User: The target is a DUF2384 domain-containing protein from Alcaligenaceae.

Target sequence: MTESQRVSSIKAGLQTIWADAIKNAFEVSSPNMLVLMNLSSSTLERRRKSAQPLDLVASERLDRIASVALMAEGVFEDQEAAARWMSSSNVALGGDAPVMLCETELGARQVRRVLNALEWGGVV

Starting binder: SRMRERLKREGKEILREFAFSSSPDDVIELAEALREALERGLERGLSEEAVARRFEAIAKEFEAR

The predicted pose of the binder on its target:
């Protein structure tokens, strides 16, 4: 998917199934999923039941998490290892898991900095 | 060389494990230290085992920080 297609998808709004996929992949608790999406549980359930897309904020955050997760999978060369790293609390990151840092672009930048450093063995 | 590629793989594995409990700055610093040890070891003609032992020593220093 091109960056242009991703922008279009975010503006149109991602479907709630994206939240389910991220929650399951990174074992994110229901309260933390609401934090990531900046939504109440009632709003999420209404959108799920009516098959309505998530708003722009939630869509951008879920897309950002997916983008970072794909990078992690490439760097770890192991989907399970990448998922475990993304979901593991890390004292050096303030006690948050990398997936939760992706709530903000600044937090995601820190996660990407680590992943870039891990690539030195994979870059000629 | 095949030795270089094997050592790069080992260094990447060390960094992946280190990343579970370390700040971005510490991961970056360790990556640079391992890269330097690799290049110096290759320039000096050290054996693969000697460079790998150097990798483990460097990682241990960072884990103690």
């Amino acid at each position: 998917m091109t960056e242009s297609q991703r922008v279009s998808s975010i503006k149109a709004g991602l479907q709630t199934i994206w939240a389910d996929a991220i929650k399951n992949a990174f074992e994110v608790s229901s309260p933390n999923m609401l934090v990531l999406m900046n939504l109440s549980s009632s709003t999420l359930e209404r959108r799920r039941k009516s098959a309505q897309p998530l708003d722009l904020v939630a869509s951008e955050r879920l897309d950002r998490i997916a983008s970072v997760a794909l990078m992690a999978e490439g760097v770890f060369e192991d989907q399970e290892a990448a998922a475990r790293w993304m979901s593991s609390s890390n004292v050096a990151l303030g006690g948050d898991a990398p997936v939760m840092l992706c709530e903000t672009e600044l937090g995601a930048r820190q996660v990407r900095r680590v992943l870039n450093a891990l690539e030195w063995g994979g870059v000629v | 060389s095949r030795m270089r590629e094997r050592l790069k793989r080992e260094g990447k594995e060390i960094l992946r494990e280190f990343a579970f409990s370390s700040s971005p700055d510490d991961v970056i610093e360790l990556a640079e230290a391992l890269r330097e040890a690799l290049e110096r070891g290759l320039e000096r003609g050290l054996s693969e085992e000697a460079v790998a032992r150097r990798f483990e020593a460097i990682a241990k220093e960072f884990e103690a920080r």

All structures and effects on binding here are computed, not measured.

Should I expect K12->F in the binder to boost binding?

Expert: No, expect a decline. K12, in the binder's first helix, lies against target G121. Phenylalanine reaches target V75, F76 and L118 instead, while binder R16 loses its bonds to target V75 and E77. The ring may be crowding its neighbour.

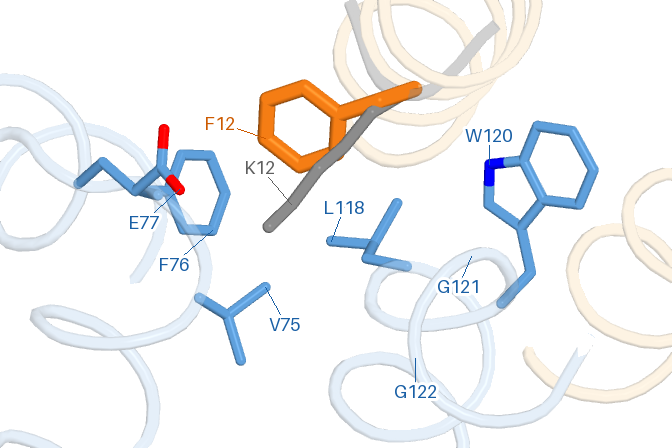
K12->F, with the old side chain gray, the new one orange, and target residues including V75, F76 and L118 blue. Dashes in these pictures mark polar contacts in a single prediction; the text goes by what most predictions agree on, which may be fewer bonds.

User: How does K12->R alter the interaction?

Expert: It is predicted to enhance it. The contact moves from target G121 to W120, whose broad ring plausibly suits arginine's flat, charged end. This becomes the running best.

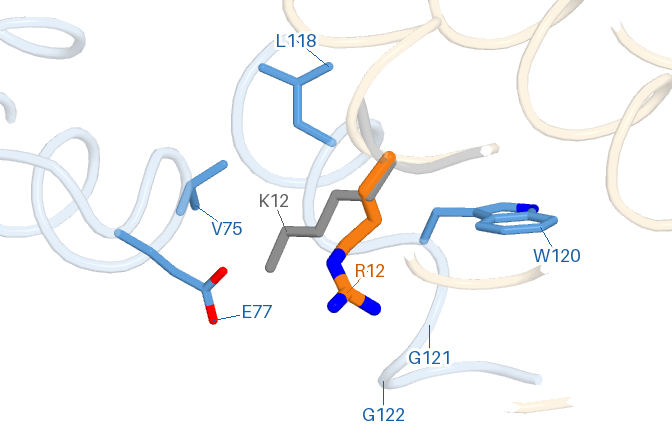
K12->R beside target W120 and G121.

User: Up, down, or flat: binding after D25->Y?

Expert: Sharply down, in the prediction. D25, in the binder's second helix, forms a salt bridge with target R113. Tyrosine removes the negative charge and adds bulk, which may be why the variant cannot be placed reliably.

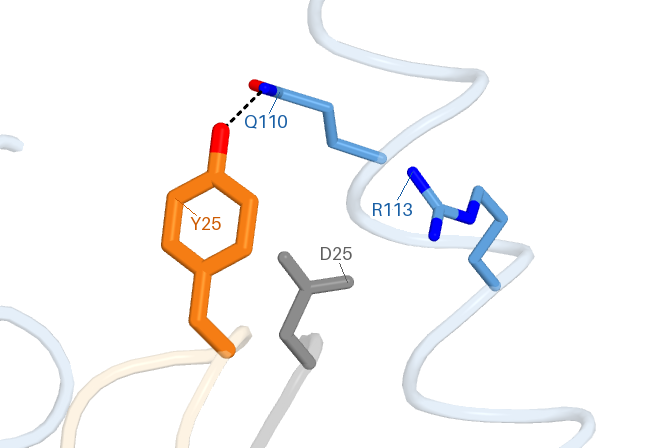
D25->Y with target Q110 and R113.

User: Is L34->T likely to boost binding?

Expert: No, expect a large decline. Both side chains touch target W120, but threonine is shorter and more polar, so it probably covers the ring less well. Binder A31 gains contact with target A117, while binder P24 loses target Q110 and R113.

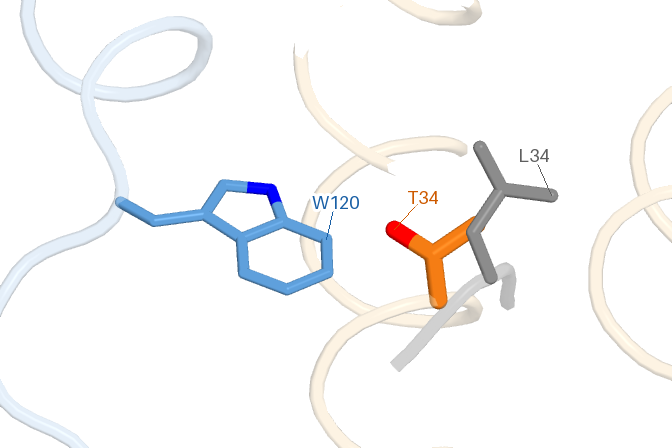
L34->T beside target W120.

User: What does K8->E do to the interaction?

Expert: The modelled interaction is enhanced, and E8 joins R12 in the running best. Lysine touches target W120 and G121, glutamate only W120, so contacts do not explain the gain. Glutamate might steady the helix by pairing with binder R12, one turn away.

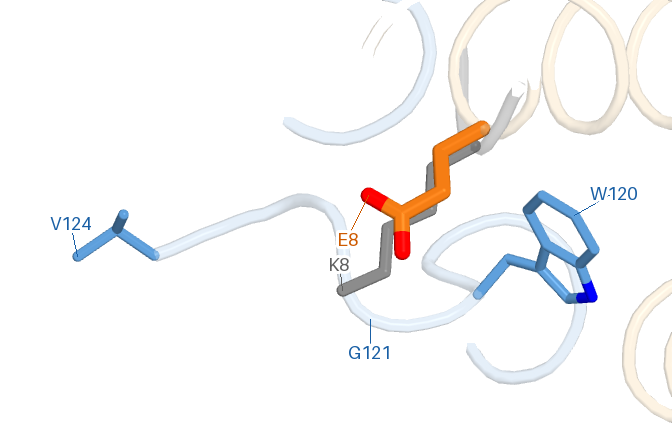
K8->E with target W120, G121 and V124.

User: After R35->A, is binding up, down, or flat?

Expert: Far down, as computed. Binder R35 rests against target W120 and hydrogen-bonds to its backbone, whereas alanine hardly reaches it. Binder A31 and F55 also lose their contacts with that tryptophan, suggesting that arginine helps organize the patch.

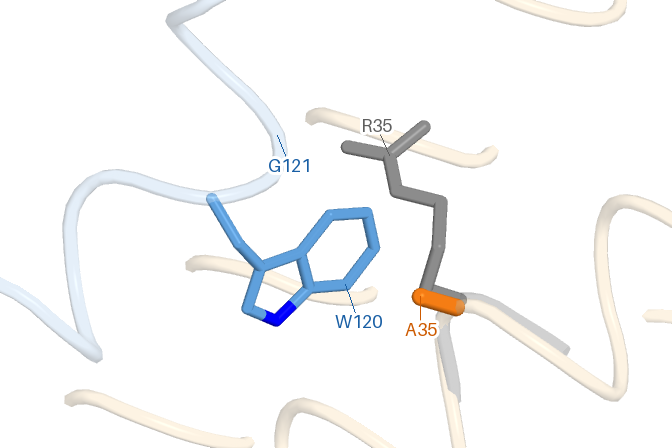
R35->A near target W120 and G121.

User: Should I expect a boost from R16->A + A19->I + D25->H?

Expert: No, expect a steep decline, with no dependable bound structure. The substitutions remove the salt bridges to target E77 and R113 and enlarge an alanine nestled against target W85 and L118. This step cannot apportion the blame.

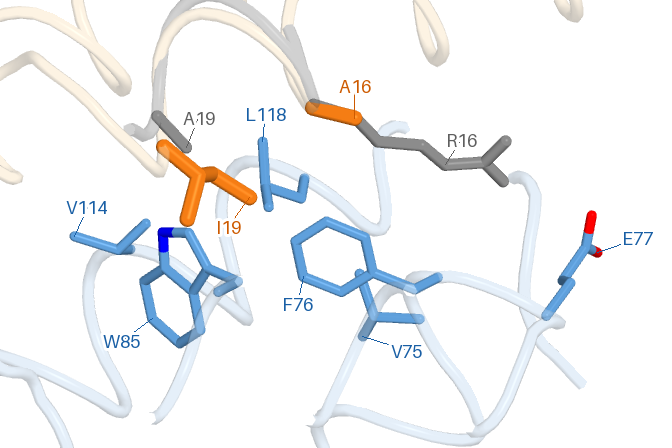
A19->I and R16->A laid onto the earlier design's pose, with target E77, W85 and L118.

User: How does S22->A + P24->G + R35->E change the interaction?

Expert: It is predicted to be greatly diminished. Binder position 22 loses its backbone hydrogen bond to target N90, and glycine only grazes target L93 and V114, where proline sits snugly. Glutamate still touches target W120 but makes no bond to its backbone. Any of these losses could contribute.

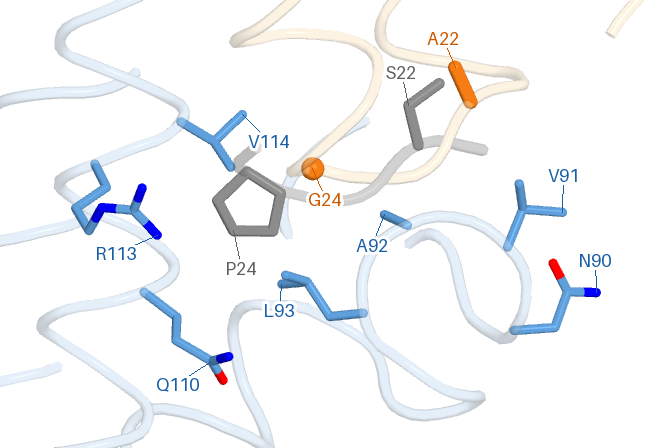
P24->G and S22->A with target N90, L93 and V114.

User: Up, down, or flat for R16->K?

Expert: About flat, by prediction, so the running best keeps arginine. Lysine stays against target F76 and hydrogen-bonds to that residue's backbone instead of target V75's. The salt bridge to target E77 disappears, which suggests it is dispensable here.

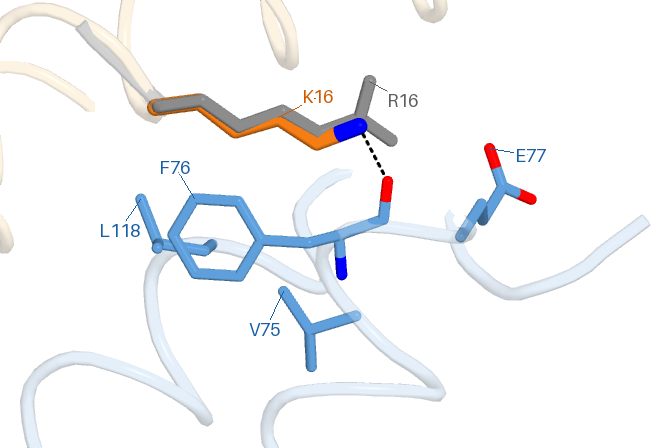
R16->K with target V75, F76 and E77.

User: Would F20->T boost binding?

Expert: No, expect a large drop. The binder's phenylalanine spreads across target R84, W85 and S88. Small, polar threonine probably cannot fill that space, and no convincing bound arrangement emerges.

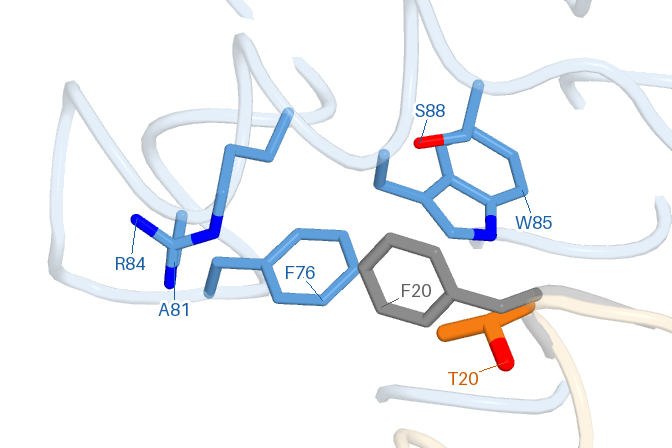
F20->T among target R84, W85 and S88.

User: State how P24->G alters the interaction.

Expert: The computed interaction is much diminished. Proline fits against target L93, Q110, R113 and V114, and glycine trades that for a backbone hydrogen bond with target A92. Binder A19, F20 and S22 lose contacts too, so proline's rigid ring may help seat the whole turn between the helices.

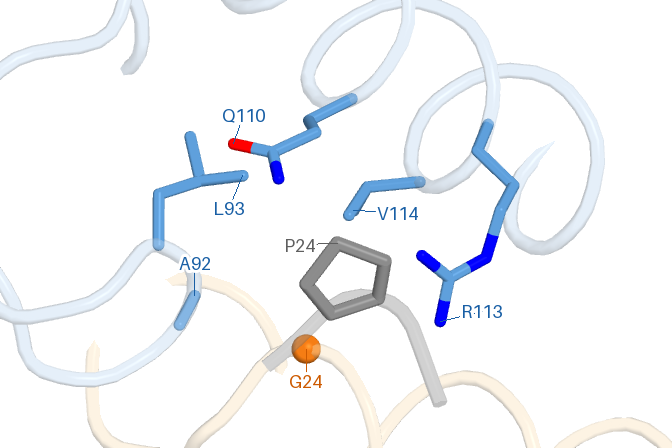
P24->G with target A92, L93, R113 and V114.

User: Binding after V27->N: up, down, or flat?

Expert: Predicted to go far down. Both residues touch target V114, so the contacts alone give no reason. Burying a polar amide against that hydrophobic side chain is a likely cost.

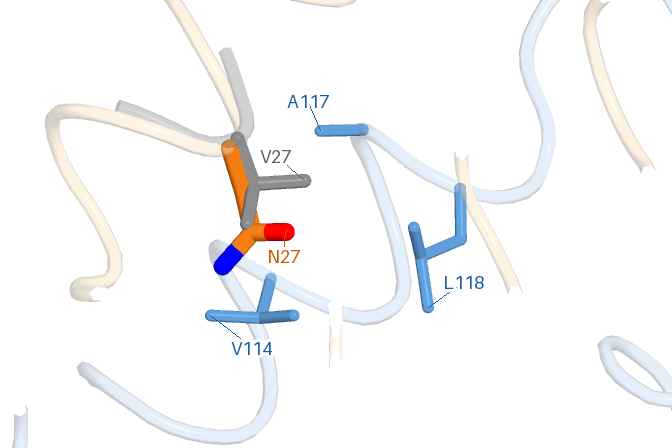
V27->N near target V114, A117 and L118.

User: Should I expect R35->K to help binding?

Expert: No, expect a decline. Lysine remains against target W120, but the hydrogen bonds to it from binder positions 35 and 31 are gone. Keeping the side-chain contact may explain why lysine costs less than alanine.

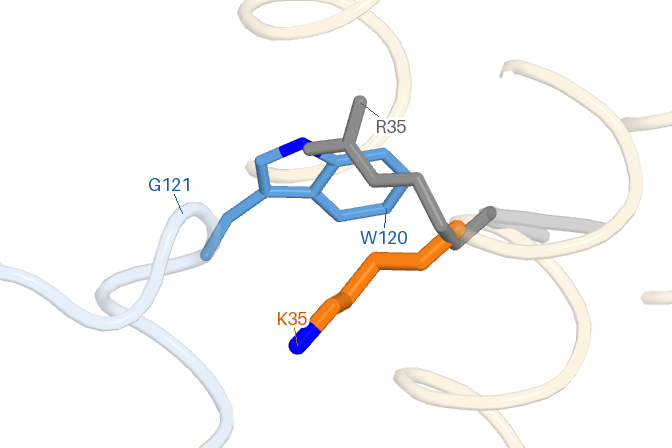
R35->K beside target W120 and G121.

User: What happens to the interaction with E8->T + A19->D + R35->F?

Expert: It is greatly diminished in the prediction, and the binder's placement becomes uncertain. Binder E8 and R35 both border target W120, and phenylalanine cannot supply arginine's hydrogen bond. Aspartate would bring a charge beside hydrophobic target W85 and L118. Their separate effects are unknown.

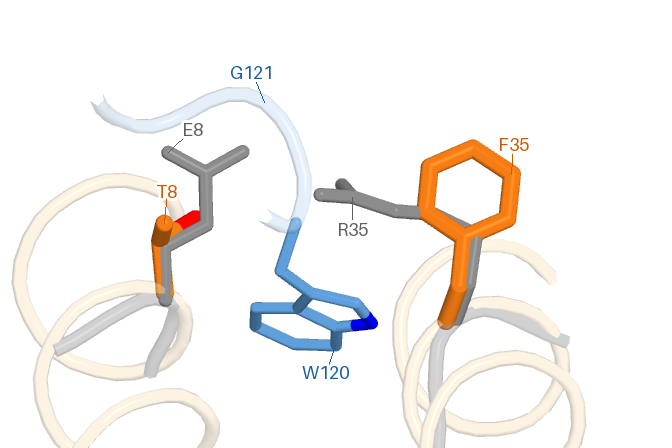
R35->F and E8->T laid onto the earlier design's pose, with target W120 and G121.

User: Up, down, or flat: binding after P24->G + D26->M + A31->K?

Expert: Up, as modelled, and all three enter the running best. Where binder A31 bonds to target W120 through its own backbone, lysine lies along that residue and hydrogen-bonds to the backbone of target A117 and E119. Glycine keeps only faint contacts, and methionine brushes target A92, where aspartate has no steady partner. Binder V27 shifts from target V114 to A117, joined by binder I28. Since P24->G alone is unfavorable, its companions apparently compensate. Lysine is the plausible source, but no step isolates it.

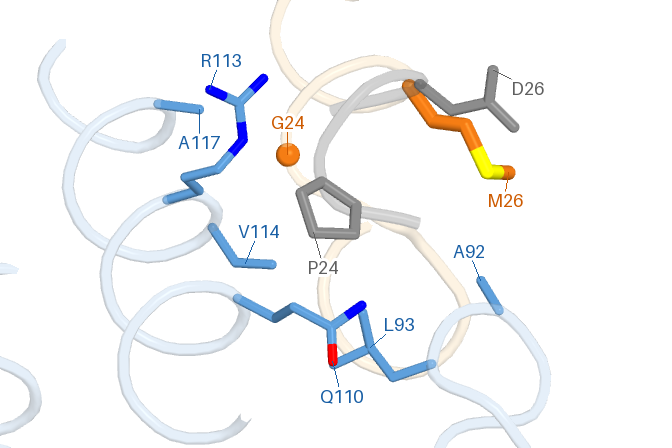
P24->G and D26->M with target A92, R113, V114 and A117.

User: Is a boost likely from S22->T?

Expert: No, expect a severe decline. S22, in the binder's loop, bonds through its backbone to target N90. Threonine's extra methyl group may disfavor the loop shape this requires, and the variant has no trustworthy placement.

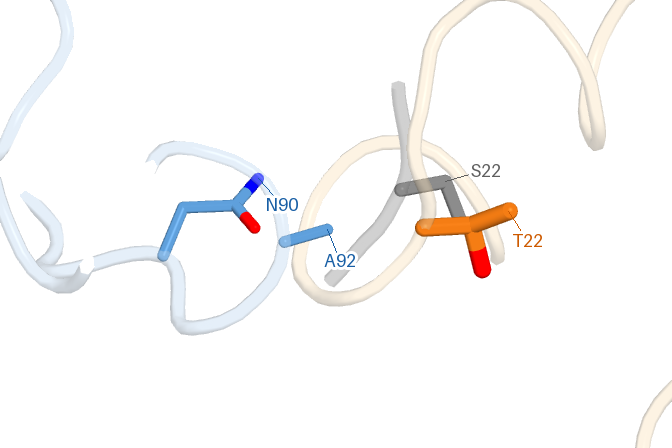
S22->T near target N90 and A92.

User: How does R16->I affect the interaction?

Expert: It is expected to be much diminished. Isoleucine touches target F76 and L118 but forfeits the bonds to target V75 and E77. Binder R12 leaves target W120 for the backbone of target V75. Because lysine is tolerated at binder position 16, a long, positive hydrogen-bond donor seems to matter more than the salt bridge itself.

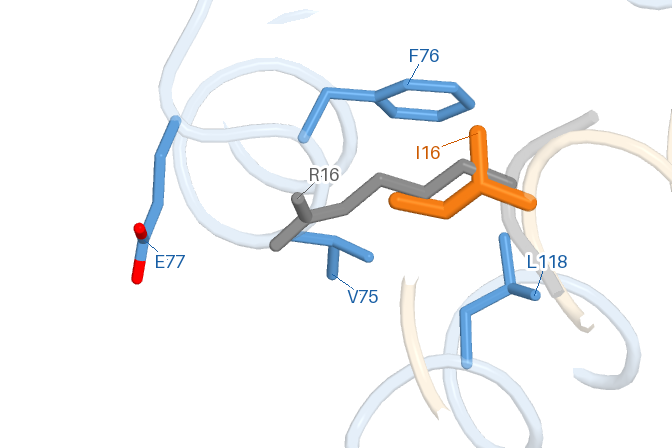
R16->I with target V75, F76, E77 and L118.

User: Which design is best overall, and what does this target want?

Expert: The best carries K8->E + K12->R + P24->G + D26->M + A31->K. It is predicted to bind far better than the start, with a confidently modelled interface.

Its sequence: SRMRERLEREGREILREFAFSSSGDMVIELKEALREALERGLERGLSEEAVARRFEAIAKEFEAR

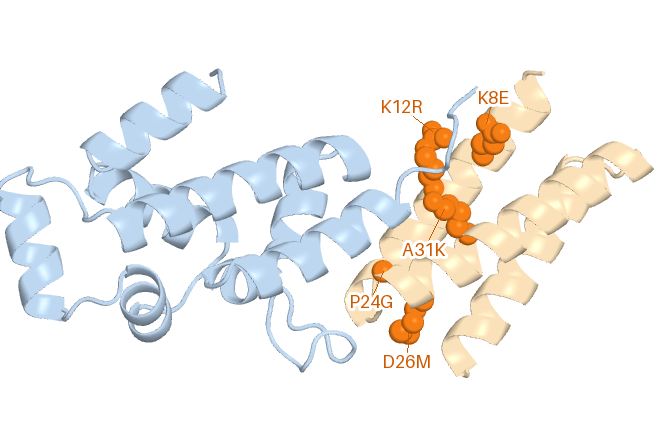
The final complex, with the target pale blue, the binder pale orange, and side chains that differ from the start as orange spheres.

The predictions favor surrounding target W120 with the binder's E8, R12, L15, K31, L34 and R35. Arginine outperforms lysine at 12 and 35, glutamate outperforms it at 8, and K31 is supported only alongside G24 and M26.

Elsewhere on the binder, they favor arginine or lysine at 16 to reach the target backbone around V75 and F76, and aromatic F20 against target W85, probably with a small residue at 19. They also favor serine at 22 by target N90, acidic D25 opposite target R113, and nonpolar V27 facing target V114 or A117.

They argue against phenylalanine at 12, isoleucine at 16, threonine at 22, small polar residues at 20, 27 or 34, and replacing P24 with glycine on its own.